A minibinder against a putative pre-16S rRNA nuclease

The surface covered by the binder has two neighbouring parts: a stretch of strand near the target's N-terminus and a helical region toward its C-terminus. The target is a putative pre-16S rRNA nuclease from Candidatus Buchananbacteria, possibly one domain of the full protein. Nothing here has been measured; every structure and outcome is a computed prediction.

Target sequence: MKLLGLDYGEAKIGLAIGDLDSGVATPYGVIKNLGWNNVIHEIKNISDQEGITKIIVGVPVNPASLESEQIRKIENFIWQLKAKTGLEVLGQDERFSTQAAQKLIAKNRAHDDEVSAMLILQNYFDSPSK

Starting binder, 71 residues: MTLVEETKEYIKELKEEGSSKGRVLSSALLIHLEAKGVESVFKAVKASRERFGDEQPERIFRFLERKADEQ

Initially, the binder's second helix lies across the target's Ala25, Pro27, Glu114, Met118 and Asp126, while its third helix meets the target's Val24, Thr26, Pro27 and Tyr28. Each step mutates the baseline, the best binder so far, and is compared with it. All mutations are in the binder.

Step 1 combines V4K, S27N and D54G and comes out ahead in the prediction. Binder position 27, on the second helix, had no stable contact, but the longer asparagine hydrogen-bonds to the target's Asp112. Positions 4, in the first helix, and 54, in a loop, stay off the target. The new bond is a plausible cause, though it is not tested alone. All three mutations enter the baseline.

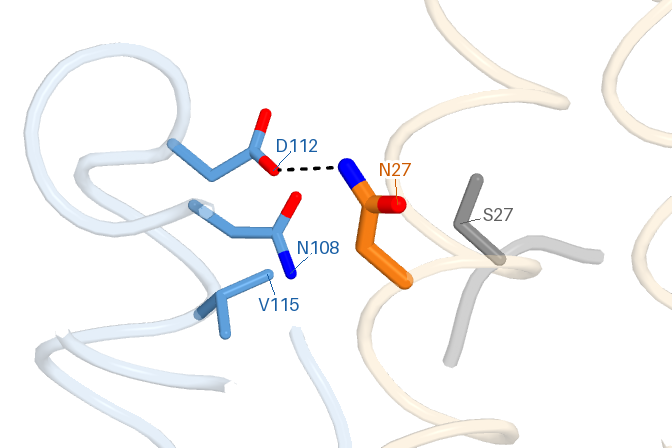
S27N near target Asn108, Asp112 and Val115, with the old side chain gray, the new one orange and target residues blue. In every panel, a dashed line is a polar contact in that particular model; the discussion ignores those that don't recur across predictions.

Step 2, A35Y with R51A, comes out behind in the prediction. On the second helix, tyrosine packs against the target's Ala100 and Leu104, where alanine only grazed Thr98. On the third, binder Arg51 had hydrogen-bonded to the target's Thr26 and Pro27 backbone while lying against Tyr28. Alanine does none of this, and binder Ser48 also leaves Thr26. These losses probably outweigh the added packing, and the baseline stays.

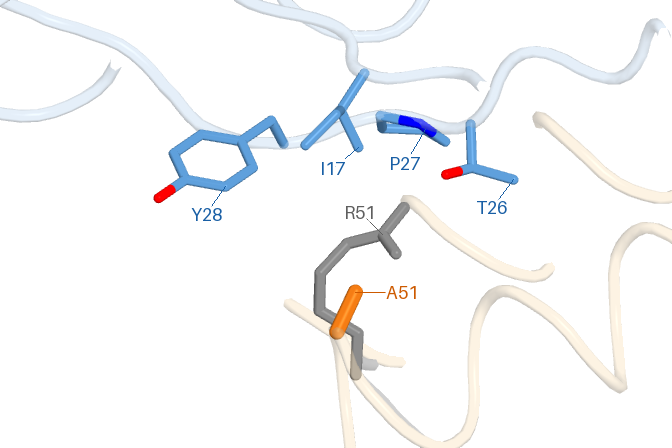
R51A beside target Ile17, Thr26, Pro27 and Tyr28.

With I31S, H32F, A44L and F52H, step 3 falls far behind in the prediction. Binder Ile31 had packed against the target's nonpolar Leu104, Met118 and Leu119; serine keeps only Leu119 and bonds to Asn108. Phenylalanine cannot make binder His32's hydrogen bond to the target's Ala25 backbone. Binder Leu44 adds packing, and His52 bonds to the target's Pro27 backbone as Arg51 loses that bond. Several of these changes could be responsible.

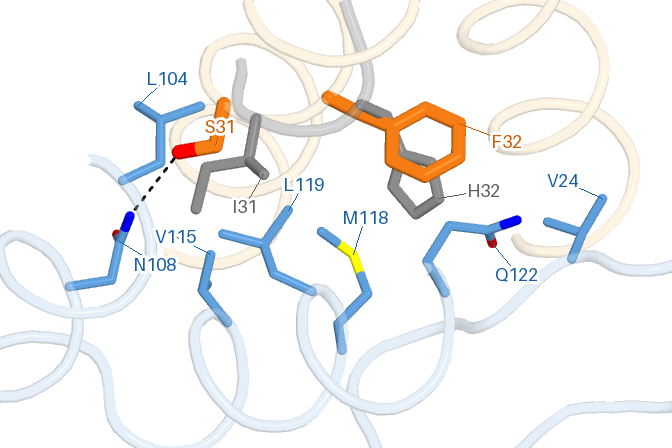
I31S and H32F among target Val24, Leu104, Asn108, Val115, Met118, Leu119 and Gln122.

E34L and S40L put step 4 far behind in the prediction. The binder's Glu34 and Ser40 only brushed the target's Ala100 and Val24, respectively. With leucines there, the binder cannot be placed reliably, a result those faint contacts do not explain.

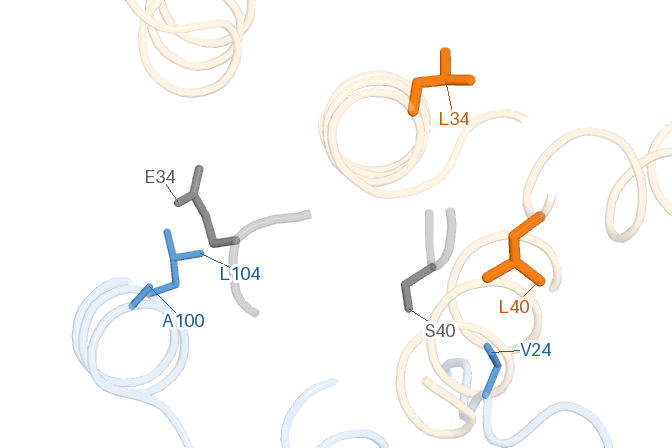
E34L and S40L overlaid on the baseline pose, near target Val24, Ala100 and Leu104.

Step 5 tries I31M, E34D and R51L and also comes out far behind, with no dependable predicted arrangement. Leucine cannot supply binder Arg51's hydrogen bonds, and flexible methionine replaces the branched Ile31 at the nonpolar patch. Both sides of the interface change together, so the cause remains open.

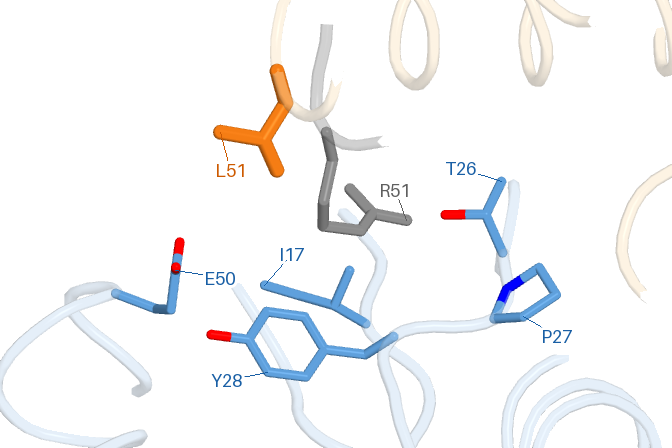
R51L overlaid on the baseline pose, near target Ile17, Thr26, Pro27, Tyr28 and Glu50.

In step 6, I31M, E34G, A44K and F52M leave the design far behind in the prediction, its position on the target uncertain. Glycine tends to loosen a helix, lysine adds bulk where alanine sat near the target's Val24 and Thr26, and methionine removes the ring that rested on target Pro27. Any of these could matter.

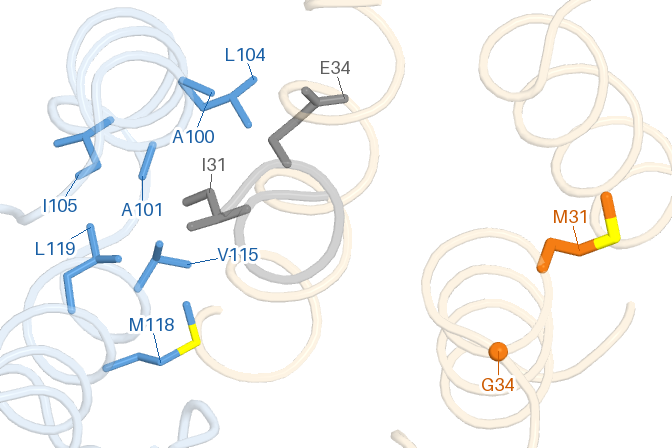
I31M and E34G overlaid on the baseline pose, near target Ala100, Ala101, Leu104, Ile105, Val115, Met118 and Leu119.

Step 7 brings H32Q, K43S and R51V, and the prediction puts it far behind. Glutamine preserves histidine's bond to the target's Ala25 backbone and adds one to Gln122. However, binder Ser43 loses lysine's packing on target Val24, and Val51 keeps the target's Tyr28 but none of arginine's hydrogen bonds. The third helix is the likelier source of the setback.

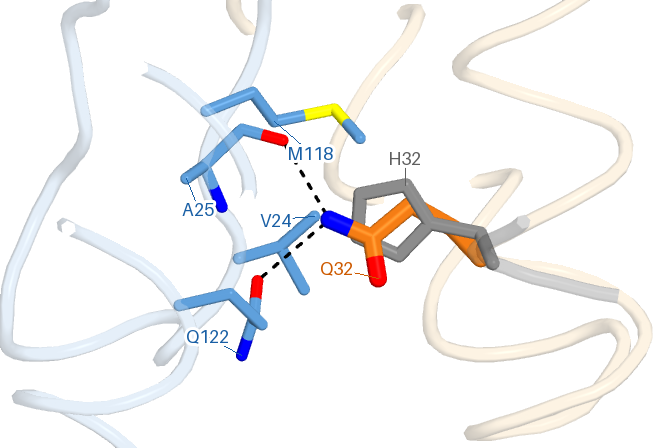
H32Q with target Val24, Ala25, Met118 and Gln122.

The mutations of step 8 are E34A, K36E, A44P and R51I, which come out far behind in the prediction. No trustworthy placement emerges, so explanations rest on chemistry. Glutamate puts a negative charge where binder Lys36 formed a salt bridge with target Asp126, proline may disrupt the third helix, and isoleucine lacks arginine's hydrogen-bond donors.

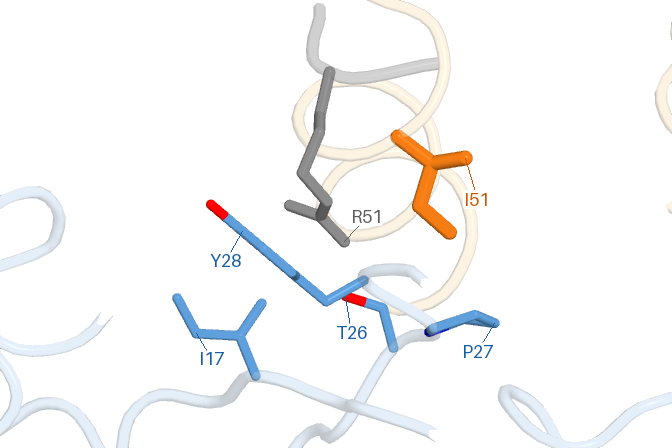
R51I overlaid on the baseline pose, near target Ile17, Thr26, Pro27 and Tyr28.

Step 9 pairs K43E with A44S and lands behind in the prediction. Binder Lys43 packed against target Val24, which glutamate only skims, perhaps because its hydrocarbon stretch is shorter. Serine, like alanine, just brushes the target's Val24 and Thr26. The visible loss is at position 43, though neither mutation is isolated.

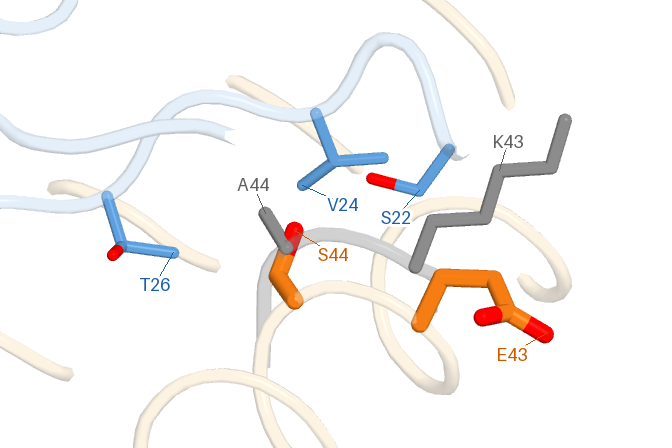
K43E and A44S near target Ser22, Val24 and Thr26.

For step 10, A35G and K36M give a design far behind in the prediction, without a credible bound arrangement. Methionine is about as long as lysine but has no charge to pair with target Asp126. Next door, glycine replaces the alanine near target Thr98 and may destabilize the second helix.

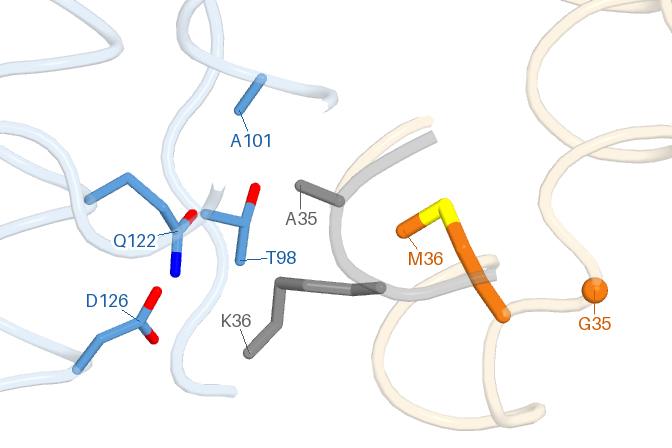
A35G and K36M overlaid on the baseline pose, near target Thr98, Ala101, Gln122 and Asp126.

Step 11, with R23N, H32T and A44K, comes out far behind in the prediction. Asparagine loses binder Arg23's salt bridge to target Asp112. Threonine gives up histidine's bond to the target's Ala25 backbone and most of its contact with Met118. Binder Lys44 takes over both roles, but binder Ile31 leaves Met118, and Ser48 and Arg51 lose contacts with the strand. Recovering a bond from another position apparently does not restore the surrounding fit.

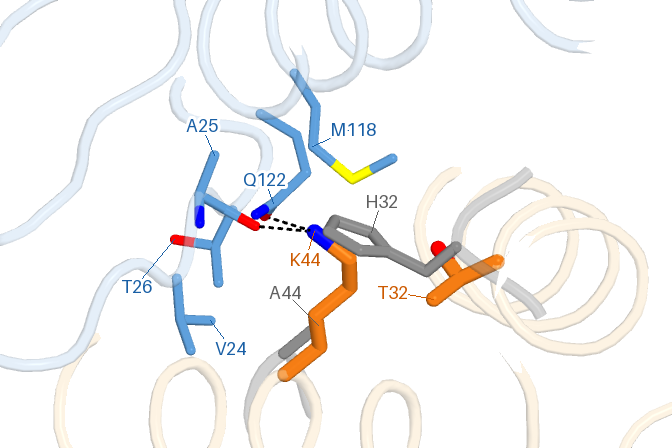
H32T and A44K among target Val24, Ala25, Thr26, Met118 and Gln122.

K36Q and R51L make up step 12, which trails far behind in the prediction. Glutamine reduces the salt bridge with target Asp126 to a hydrogen bond. Leucine loses arginine's bonds and only grazes the target's Ile17, Thr26 and Glu50. The binder shifts, its Ser48 and Phe52 leaving the strand, which suggests that the original polar contacts help hold it in register.

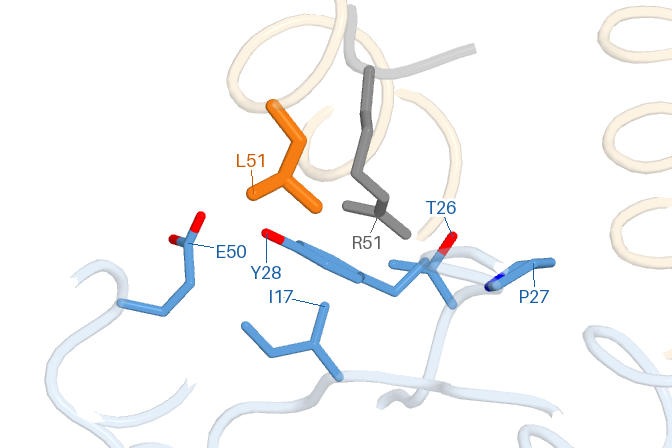
R51L with target Ile17, Thr26, Pro27, Tyr28 and Glu50.

Step 13 makes R23F, L30Q and E34L and comes out behind in the prediction. Phenylalanine forfeits the salt bridge to target Asp112, and glutamine drops leucine's light touch on target Leu104. Binder Leu34 now packs on Leu104, but this seems not to compensate.

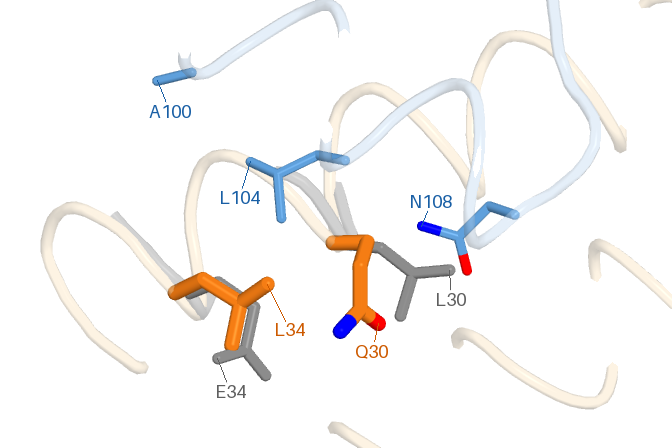
L30Q and E34L near target Ala100, Leu104 and Asn108.

The prediction places step 14, carrying L30M, E34P, S48M and R51F, far behind, with no secure position for the binder. Proline may kink the second helix. On the third, methionine adds bulk where serine fitted against target Thr26, and phenylalanine cannot reproduce arginine's hydrogen bonds.

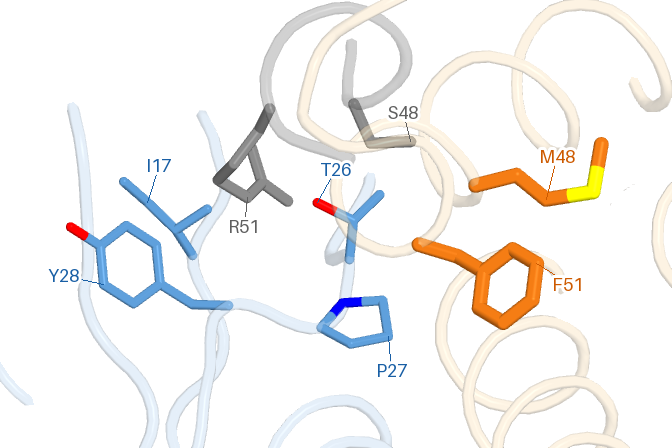
S48M and R51F overlaid on the baseline pose, near target Ile17, Thr26, Pro27 and Tyr28.

Step 15 combines H32Q, E34R, R51S and F52W, ending far behind in the prediction. Binder Gln32 again bonds to the target's Ala25 and Gln122, while Arg34 finds no partner. Serine loses arginine's hydrogen bonds, although binder Trp52 and Ser48 pick them up at the target's Pro27 and Thr26. Binder Asn27 loses its bond to target Asp112. These exchanges do not readily explain so large a drop. The baseline remains the step 1 design.

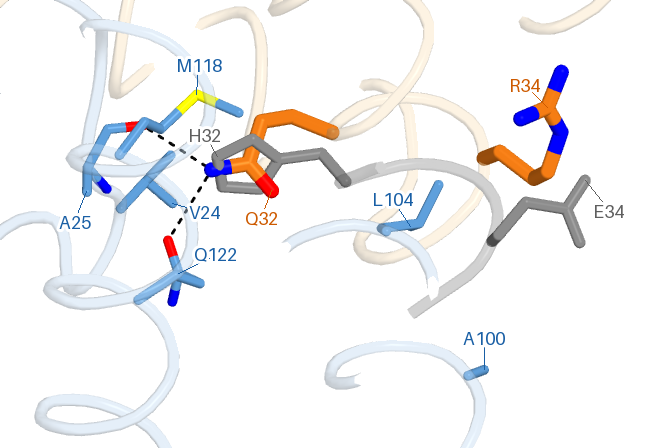
H32Q and E34R among target Val24, Ala25, Ala100, Leu104, Met118 and Gln122.

Step 16 pairs S20R with A35E and comes out ahead in the prediction. Binder Ser20 had no lasting contact, whereas the long, positive arginine forms a salt bridge with target Glu114. Alanine only grazed target Thr98; glutamate hydrogen-bonds to it and to the Ala100 backbone, packing against both. Either end of the second helix could account for the gain, and both mutations join the baseline.

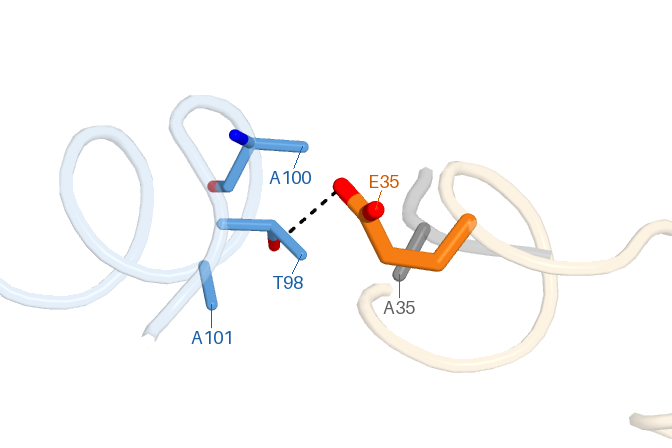
A35E with target Thr98, Ala100 and Ala101.

V24I, K46R and R62E leave step 17 behind in the prediction. Isoleucine packs on the target's Pro27, Asp112 and Glu114, just as valine did. Binder positions 46 and 62, on the third and fourth helices, stay off the target. The contacts offer no explanation, and the baseline is unchanged.

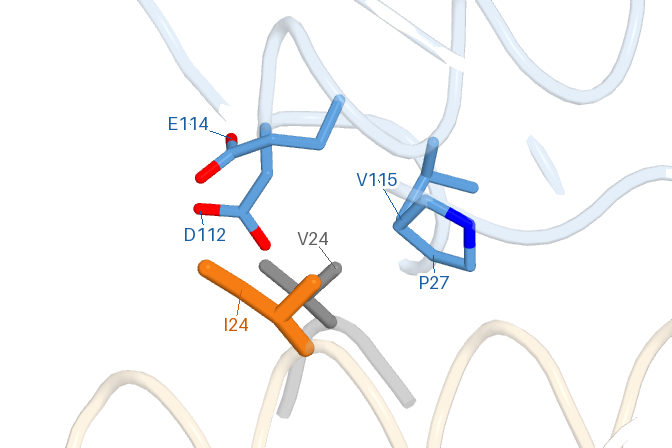
V24I with target Pro27, Asp112, Glu114 and Val115.

In step 18, T2S, V24I, L30E and I31F come out ahead in the prediction. Phenylalanine keeps binder Ile31's contacts with the target's Ala101, Leu104, Met118 and Leu119 and extends to Ala100 and Gln122, plausibly filling the patch better. Glutamate trades leucine's faint contact for a salt bridge with target Lys107. Binder Ile24 keeps valine's partners, and Ser2 stays off the target.

There are possible costs: binder His32 leaves target Met118, and like charges approach between binder Lys15 and target Lys107, and between binder Glu35 and target Asp126. No single mutation can take the credit, and all four are kept.

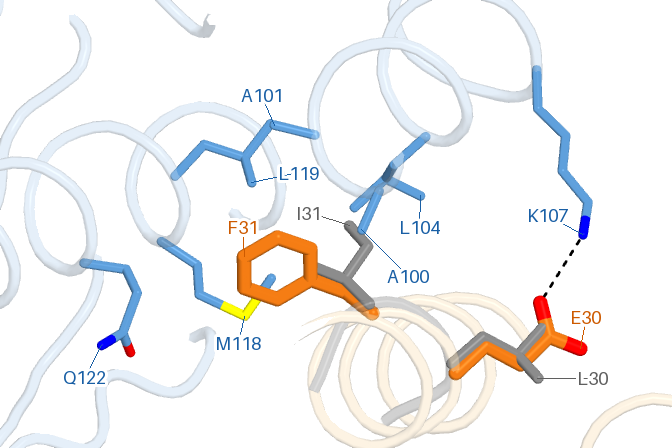
L30E and I31F among target Ala100, Ala101, Leu104, Lys107, Met118, Leu119 and Gln122.

The step 18 design is the overall best, far ahead of the start in the prediction and with a confidently modelled interface. It carries T2S, V4K, S20R, V24I, S27N, L30E, I31F, A35E and D54G.

Final binder: MSLKEETKEYIKELKEEGSRKGRILSNALEFHLEEKGVESVFKAVKASRERFGGEQPERIFRFLERKADEQ

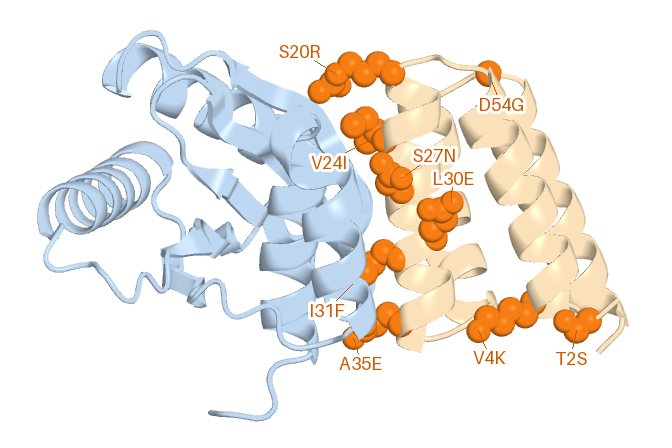
The final complex, with the target pale blue, the binder pale orange and side chains that differ from the start as orange spheres.

Against this target, the predictions favor a nonpolar core bordered by matched charges. On the binder's second helix, Phe31 covers the target's Leu104, Met118 and Leu119, while Ile24 and Ala28 rest on target Pro27. The binder's Arg20, Arg23 and Lys36 pair with the target's Glu114, Asp112 and Asp126, and binder Glu30 pairs with target Lys107. Binder Glu35 bonds to target Thr98, and binder Asn27 ends up packing on target Leu104.

Along the target's strand, the predictions favor hydrogen-bond donors: binder His32 for the Ala25 backbone, and binder Arg51 for Thr26 and the Pro27 backbone. The binder's long Lys43, small Ser48 and aromatic Phe52 supply the packing beside them.

The predictions argue against replacing binder Arg51, removing the positive charges at 23 and 36, or putting proline or glycine within the contacting helices. Every variant altering binder His32, Glu34, Lys43 or Ala44 also falls behind. Because all these mutations come in groups, the advice for any single position remains an inference.